# Antibody mutations against a Corynebacterium DUF4259 protein

The target was a DUF4259 domain-containing protein from Corynebacterium, or possibly one domain of it. The site was a stretch of helices and adjoining loops, where acidic side chains lay alongside hydrophobic ones.

Target sequence: MSSWDEDIFADEANVDFLDELADLEDEEIVAAVDDACALAVSGEAQTEEEQRNALAAATIAAIWAGAPFSAGEVVEDYPFIRDLAGSGSENLNENALELIEGVEEDYDLEPFIEALS

Starting antibody Fv: VH: EVQLVESGGGLVQPGGSLRLSCAASGFNFRRYVMNWVRQAPGKGLEWVGEINKKTKKYTTHYAESVKGRFTISRDDSKNSLYLQMNSLKTEDTAVYYCARSLKYFFKIFGKELENAPWGQGTTVTVSS VL: DIVMTQTPLSLSVTPGQPASISCKSSQSLLNKFGFTRLNWVLQKPGQSPQRLIYEVSYRYSGVPDRFSGSGSGTDFTLKISRVEAEDVGVYYCMQDLNGWTFGQGTKLEIK

A model of the two together, with the target as the first chain:
């Protein structure tokens, strides 16, 4: 069974999202990740695509907060996932935690939850 | 396998108190909102209340019919949910069940949810 | 408070025939993430409740495909395409958006 990060980053809606982030400057990437999480926890993520993007963004935030990850091929294509480690904020981590804790899939989410806590 | 086992039911006089327990196993109990539901004889299901996770500071919410008389608590280290019932009334006579809530995001990758059963229930009878 | 209203309150069905149960909520059951928090629960005689359907139309693992849910907004329906003797019991719709609220129940009997 593949890991959570491998599956969420391979999702078709999230490949498009990661491509869009890769075109941004570092500060804009951090802001976009923050915005995607905030949109979802505020109840303003109106589409399934926006909700899937929010879960990917929350996973990126966890990795920036020190979570281990299995999606090494994705990180090679999208280096900002690793390279912007430490760029998150307390508010981003709180929002990301709410999102990750809301997942009812059969994955080991504890490493992501612990990093965001 | 997910299991929930209620205990502590019995016969009690009006105005009395009783404490119910629910033992959970087979899932990460601390990550779920937990609920009490009751069913009076010959009646439908009625929600009693909920208790949130530690990350939500164990906040509780109750049905109006029990507010101020019942207290829900949990002990995550023992995978246990509790219902303290005070000032009991004959209307509180019921079978009491515990059940876990669903989370927010399900079917993201198309998987059917495993059935999360209710417990078997414990009977409380409030009678003179 | 969210009120859940079921119709009919009882059904008597010949084995092999379809059954349909309606449930109406007093307000939208859509959560902030876009999921509609409408569930169906079955209580067979002498048993504790068991889950059938979550998010309007999705069956829990092990629930037969003759059970189907549908609906949108505040109007929801549970259908059983071919009723079997083991389907007898009381069916509840239930919201889990704000606390839990159950409908009155629909008793299904074999004619």
């Amino acid at each position: 069974m593949s890991s959570w990060d491998e599956d969420i980053f391979a999702d078709e809606a999230n490949v498009d999202f990661l491509d869009e982030l890769a075109d941004l400057e570092d500060e804009e990437i951090v802001a976009a990740v923050d915005d995607a999480c905030a949109l979802a926890v505020s109840g303003e993520a109106q589409t399934e695509e926006e909700q899937r993007n929010a879960l990917a963004a929350a996973t990126i935030a966890a990795i920036w907060a020190g979570a281990p990850f299995s999606a090494g091929e994705v990180v090679e294509d999208y280096p900002f996932i690793r390279d912007l480690a430490g760029s998150g904020s307390e508010n981003l981590n709180e929002n990301a935690l709410e999102l990750i804790e809301g997942v009812e899939e059969d994955y080991d989410l504890e490493p992501f939850i612990e990093a965001l806590s | 396998e997910v299991q929930l086992v209620e205990s502590g039911g019995g016969l009690v006089q009006p105005g009395g108190s009783l404490r119910l327990s629910c033992a959970a196993s087979g899932f990460n109990f601390r990550r779920y909102v937990m609920n009490w539901v009751r069913q009076a004889p010959g009646k439908g299901l009625e929600w009693v209340g909920e208790i949130n996770k530690k990350t939500k500071k164990y906040t509780t919410h109750y049905a109006e019919s029990v507010k101020g008389r019942f207290t829900i608590s949990r002990d995550d280290s023992k995978n246990s949910l509790y219902l303290q019932m005070n000032s009991l009334k004959t209307e509180d006579t019921a079978v009491y069940y515990c059940a876990r809530s669903l989370k927010y995001f399900f079917k993201i990758f198309g998987k059917e949810l495993e059935n999360a059963p209710w417990g078997q229930g414990t009977t409380v009878t409030v009678s003179s | 408070d969210i009120v859940m209203t079921q119709t009919p309150l009882s059904l008597s069905v010949t084995p092999g025939q379809p059954a349909s149960i309606s449930c109406k909520s007093s307000q939208s059951l859509l959560n902030k993430f876009g999921f509609t928090r409408l569930n169906w629960v079955l209580q067979k005689p002498g048993q504790s409740p068991q889950r059938l359907i979550y998010e309007v139309s999705y069956r829990y693992s092990g629930v037969p495909d003759r059970f189907s849910g549908s609906g949108s907004g505040t109007d929801f329906t549970l259908k059983i395409s071919r009723v079997e003797a083991e389907d007898v019991g009381v069916y509840y719709c239930m919201q889990d958006l704000n606390g839990w609220t159950f409908g009155q129940g629909t008793k299904l009997e074999i004619k």

All structures and binding outcomes here were computed predictions, and none was measured experimentally. Antibody residues are labelled heavy or light and numbered sequentially along each chain. Each round was compared with the baseline, the best design up to that point.

## Heavy K103->R

The predicted effect of heavy K103->R, in CDR-H3, was unfavorable for binding. The lysine had lain against target G102, V103 and E104, hydrogen bonding to the backbone of target E101 and, through its own backbone, to target E104. Arginine kept the charge but could not be placed reliably, which suggested that charge alone was not enough here. Lysine stayed.

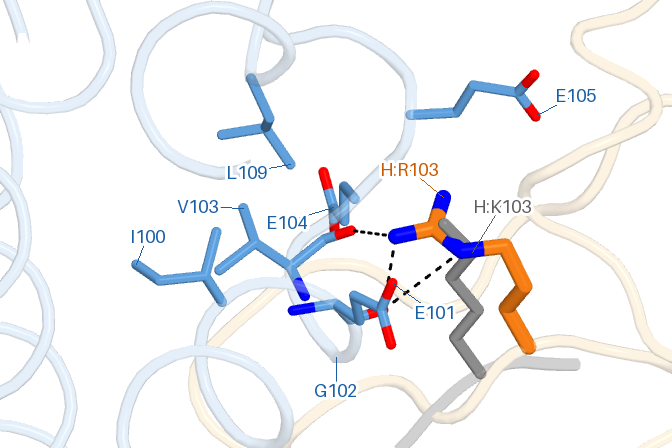
Heavy K103->R is shown near target E101 through E105, with the old side chain gray, the new one orange and target residues blue. Throughout, dashed lines are the polar contacts of just the one model drawn; only those that persist from model to model count as bonds in the text.

## Heavy K53->L

What heavy K53->L did to predicted binding was strengthen it, and it entered the baseline. This CDR-H2 lysine had formed a salt bridge with target E101, which leucine only grazed, and light K32 also lost its packing against target V41. Those losses did not explain the gain, though an exposed salt bridge may repay little of the cost of stripping water from its charges.

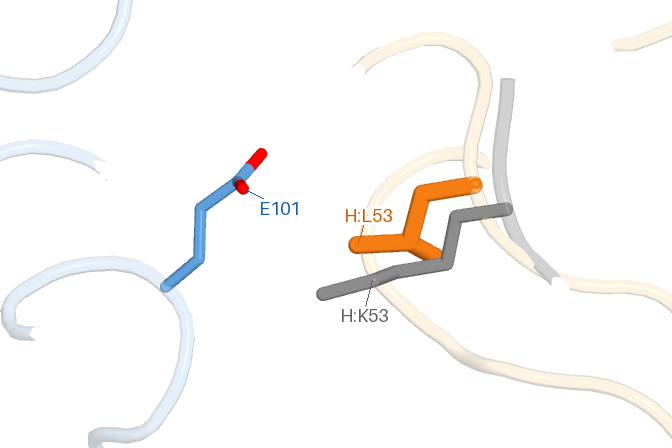
Heavy K53->L is shown beside target E101.

## Light G34->S

The light G34->S variant was predicted to bind about as strongly as the baseline and was not kept. In CDR-L1, glycine had just brushed target Q51, and serine just brushed target G43 and Q46. The position was probably too peripheral for a small hydroxyl to matter.

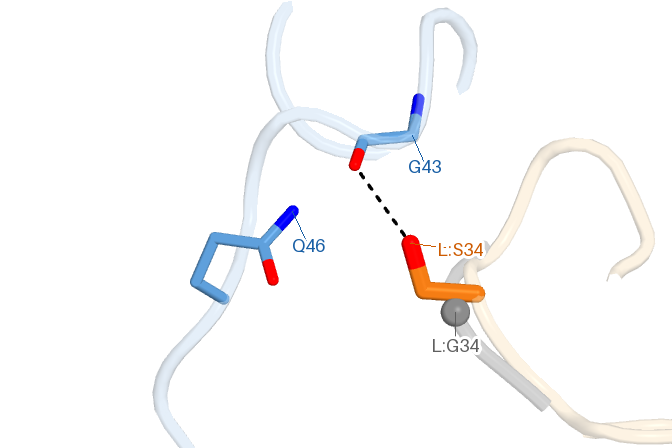
Light G34->S is shown near target G43 and Q46, with the old binder superposed on the new pose.

## Heavy F106->L

Heavy F106->L was a predicted improvement on the baseline and was carried forward. Both side chains rested against target E104 from CDR-H3, so the contacts offered no clear reason. The smaller leucine may have fitted more comfortably along the glutamate than a rigid ring did.

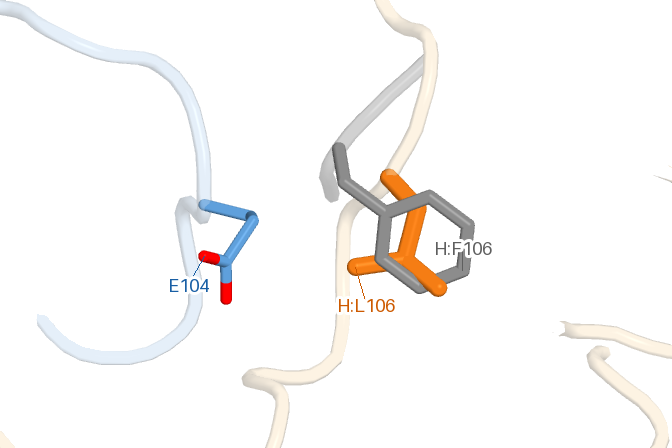
Heavy F106->L is shown beside target E104.

## Heavy I108->H

Heavy I108->H was modelled next, and it appeared to impair binding severely. This CDR-H3 isoleucine had packed against target L55 and made a backbone hydrogen bond to target R52. Histidine did neither, only skimming target E105. Heavy F109 also lost contact with target D7, and light F33 with target A40. A flat, polar ring seemed a poor substitute for branched hydrocarbon, and isoleucine remained.

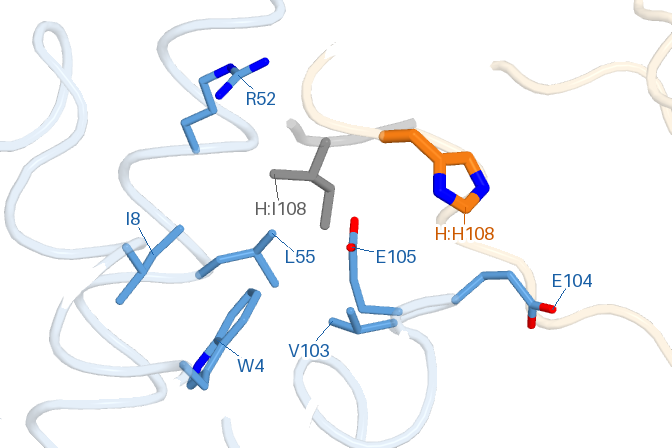
Heavy I108->H is shown among target W4, I8, R52, L55, V103 and E105.

## Heavy Y104->L

When heavy Y104->L was introduced into the baseline, predicted binding weakened, so tyrosine was retained. It had sat against target G102, with a hydrogen bond joining their backbones, whereas leucine hardly reached that glycine. Heavy F109 gained packing against target E105, but heavy L106 lost target E104. Glycine leaves the main chain exposed, and a flat ring probably covered it better than a branched side chain.

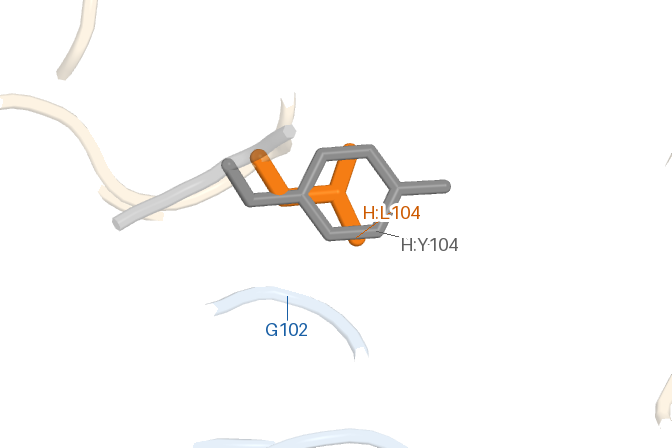
Heavy Y104->L is shown beside target G102.

## Heavy K111->N

The computed effect of heavy K111->N was neutral for binding, and the baseline stood. Neither residue held a persistent target contact from this CDR-H3 position, which presumably made the charge dispensable in this background.

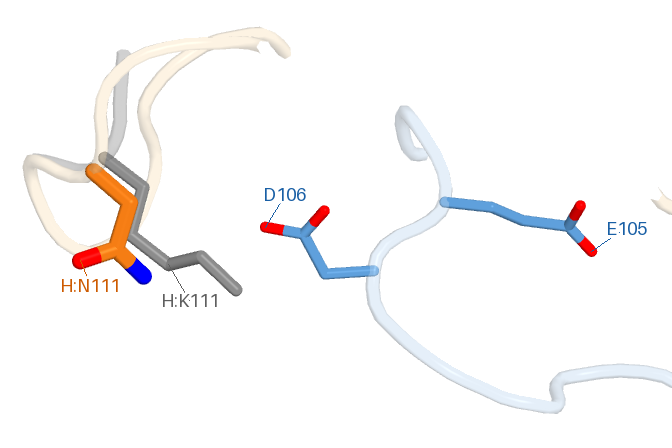
Heavy K111->N is shown near target E105 and D106.

## Heavy Y32->K

What heavy Y32->K did to predicted binding was weaken it greatly, and it was dropped. The CDR-H1 tyrosine had hydrogen bonded to target E104. Lysine could in principle pair with that glutamate, but its placement was uncertain. The reach and rigidity of tyrosine probably mattered more than a complementary charge.

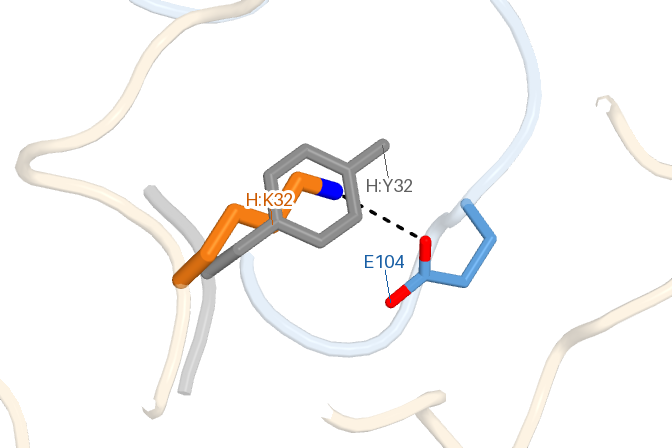
Heavy Y32->K is shown beside target E104.

## Heavy F105->H

The heavy F105->H variant was predicted to bind less strongly than the baseline and was set aside. This CDR-H3 phenylalanine had nestled among target L55, L99, G102 and V103, with main-chain hydrogen bonds to target G102 and E104. Histidine kept only the contacts with target L99 and G102.

Its neighbours loosened too: heavy K103 lost target V103, heavy Y104 its hydrogen bond to target G102, and heavy L106 its packing against target E104. The smaller, more polar ring apparently seated the loop less well on this hydrophobic patch.

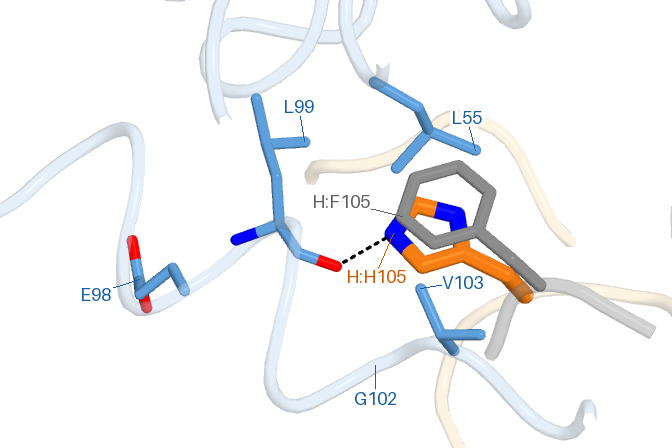
Heavy F105->H is shown among target L55, E98, L99, G102 and V103.

## Heavy K103->F

Heavy K103->F was a predicted regression from the baseline and was not adopted. Phenylalanine preserved the packing along target G102 to E104 and the backbone hydrogen bond to target E104, but lost the bond to target E101. Heavy R31 traded its salt bridge with target E110 for a hydrogen bond to the backbone of target V103, while heavy L53 gained packing against target E101. Either the lost polar contacts or the ring's bulk could have been responsible.

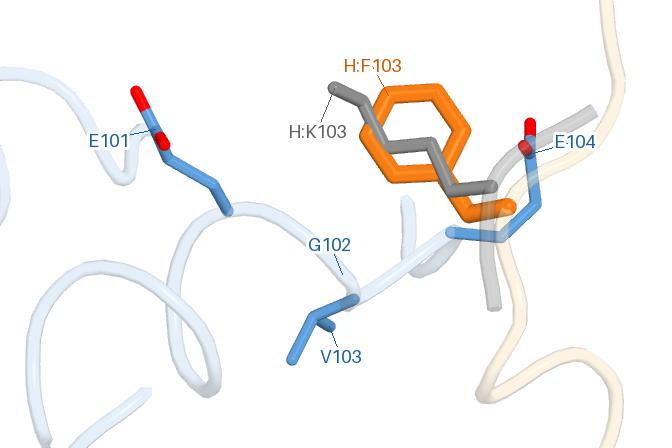
Heavy K103->F is shown along target E101, G102, V103 and E104.

## Heavy F109->R

As modelled, heavy F109->R appeared to impair binding badly, and the baseline was unchanged. The CDR-H3 phenylalanine had contacted target W4, D7, I8 and Y107, of which arginine retained only the aspartate. Heavy I108 shifted from target L55 to I8, and heavy L106 lost target E104. Despite the nearby acids, this patch seemed to need a hydrophobic ring.

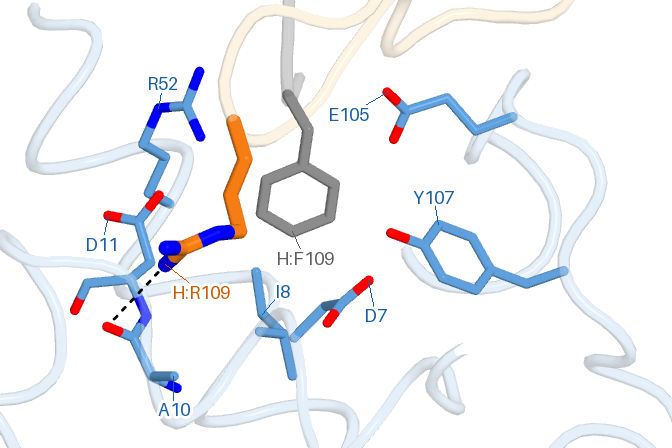
Heavy F109->R is shown among target D7, I8, D11, R52, E105 and Y107.

## Heavy K103->L

When heavy K103->L was introduced, predicted binding was essentially unchanged, and lysine stayed. Like phenylalanine, leucine kept the packing and the backbone bond to target E104 while giving up the bond to target E101. Heavy R31 again exchanged target E110 for the backbone of target V103, and light F33 lost target A40.

This round suggested that neither the charge nor the lost hydrogen bond was essential. Shape fitted the results better, since arginine and phenylalanine both end in broad, flat groups that lysine and leucine lack.

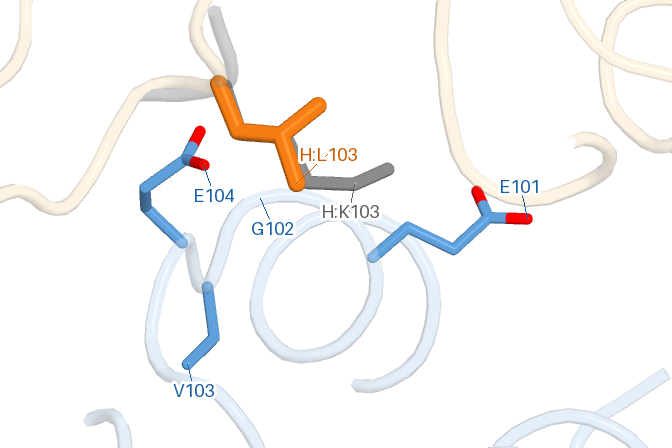
Heavy K103->L is shown along target E101, G102, V103 and E104.

## Heavy F105->T

The predicted effect of heavy F105->T was strongly unfavorable for binding, so phenylalanine remained. Threonine made no lasting target contact, forfeiting both the hydrophobic packing and the main-chain hydrogen bonds, and heavy L106 again lost target E104. Together with the milder loss from histidine, this implied that a polar ring could partly fill the space while a short side chain could not.

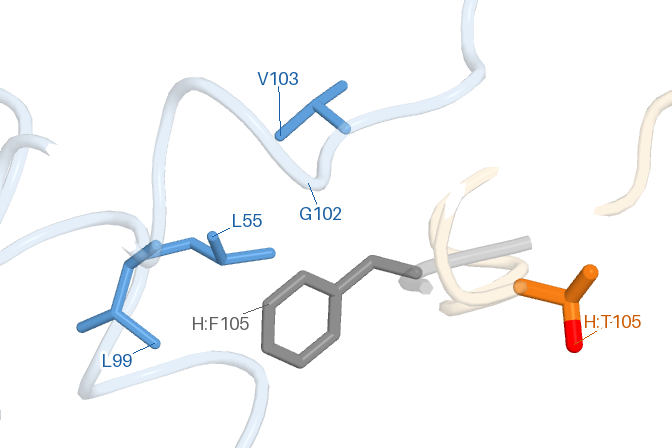
Heavy F105->T is shown among target L55, L99, G102 and V103.

## Heavy K107->N

What heavy K107->N did to predicted binding was strengthen it, and it joined the baseline. The CDR-H3 lysine had only grazed target R52, and asparagine had no consistent target contact, but heavy K111 gained a salt bridge with target D106. Removing a positive charge near the target arginine may have eased repulsion and let the loop settle.

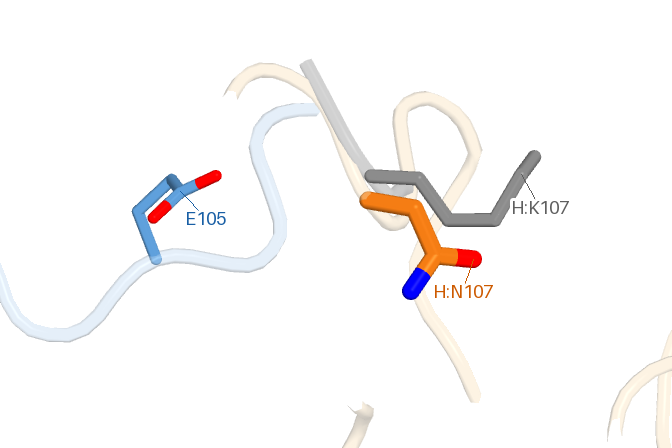
Heavy K107->N is shown near target E105.

## Heavy K53->L + heavy F106->L + heavy K107->N

The best design combined these three mutations. It was predicted to bind far better than the start, with a confidently modelled interface.

Final sequence: VH: EVQLVESGGGLVQPGGSLRLSCAASGFNFRRYVMNWVRQAPGKGLEWVGEINLKTKKYTTHYAESVKGRFTISRDDSKNSLYLQMNSLKTEDTAVYYCARSLKYFLNIFGKELENAPWGQGTTVTVSS VL: DIVMTQTPLSLSVTPGQPASISCKSSQSLLNKFGFTRLNWVLQKPGQSPQRLIYEVSYRYSGVPDRFSGSGSGTDFTLKISRVEAEDVGVYYCMQDLNGWTFGQGTKLEIK

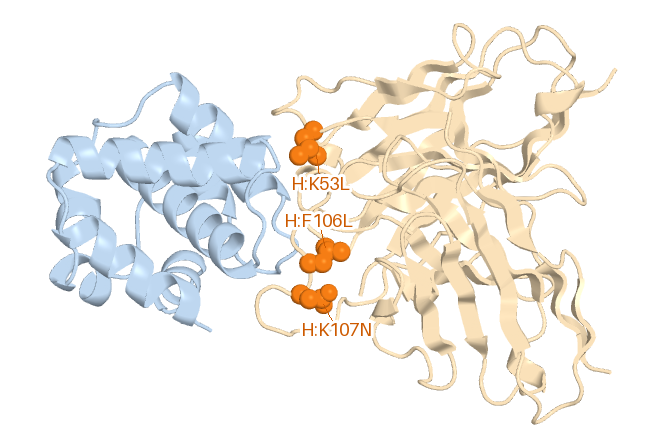
The whole complex is shown with the target pale blue, the binder pale orange and the side chains of heavy L53, L106 and N107 as orange spheres.

The predictions favored an interface carried by CDR-H3. It relied on a hydrophobic ring at heavy 105 against target L55, L99 and V103, another at heavy 109 against target W4, I8 and Y107, and a branched hydrophobic residue at heavy 108. Tyrosine was preferred at heavy 104, over target G102, and at heavy 32, bonding to target E104. Salt bridges from heavy R30 and R31 to target E110, heavy R100 to target E104 and light K32 to target E98 surrounded this core, though those positions were never varied.

Elsewhere, the predictions favored leucine at heavy 53 and 106, neutral asparagine at heavy 107, and lysine or leucine over arginine or phenylalanine at heavy 103. They argued against shrinking the hydrophobic anchors, making them polar, or exchanging an aromatic contact for a positive charge simply because the target was acidic.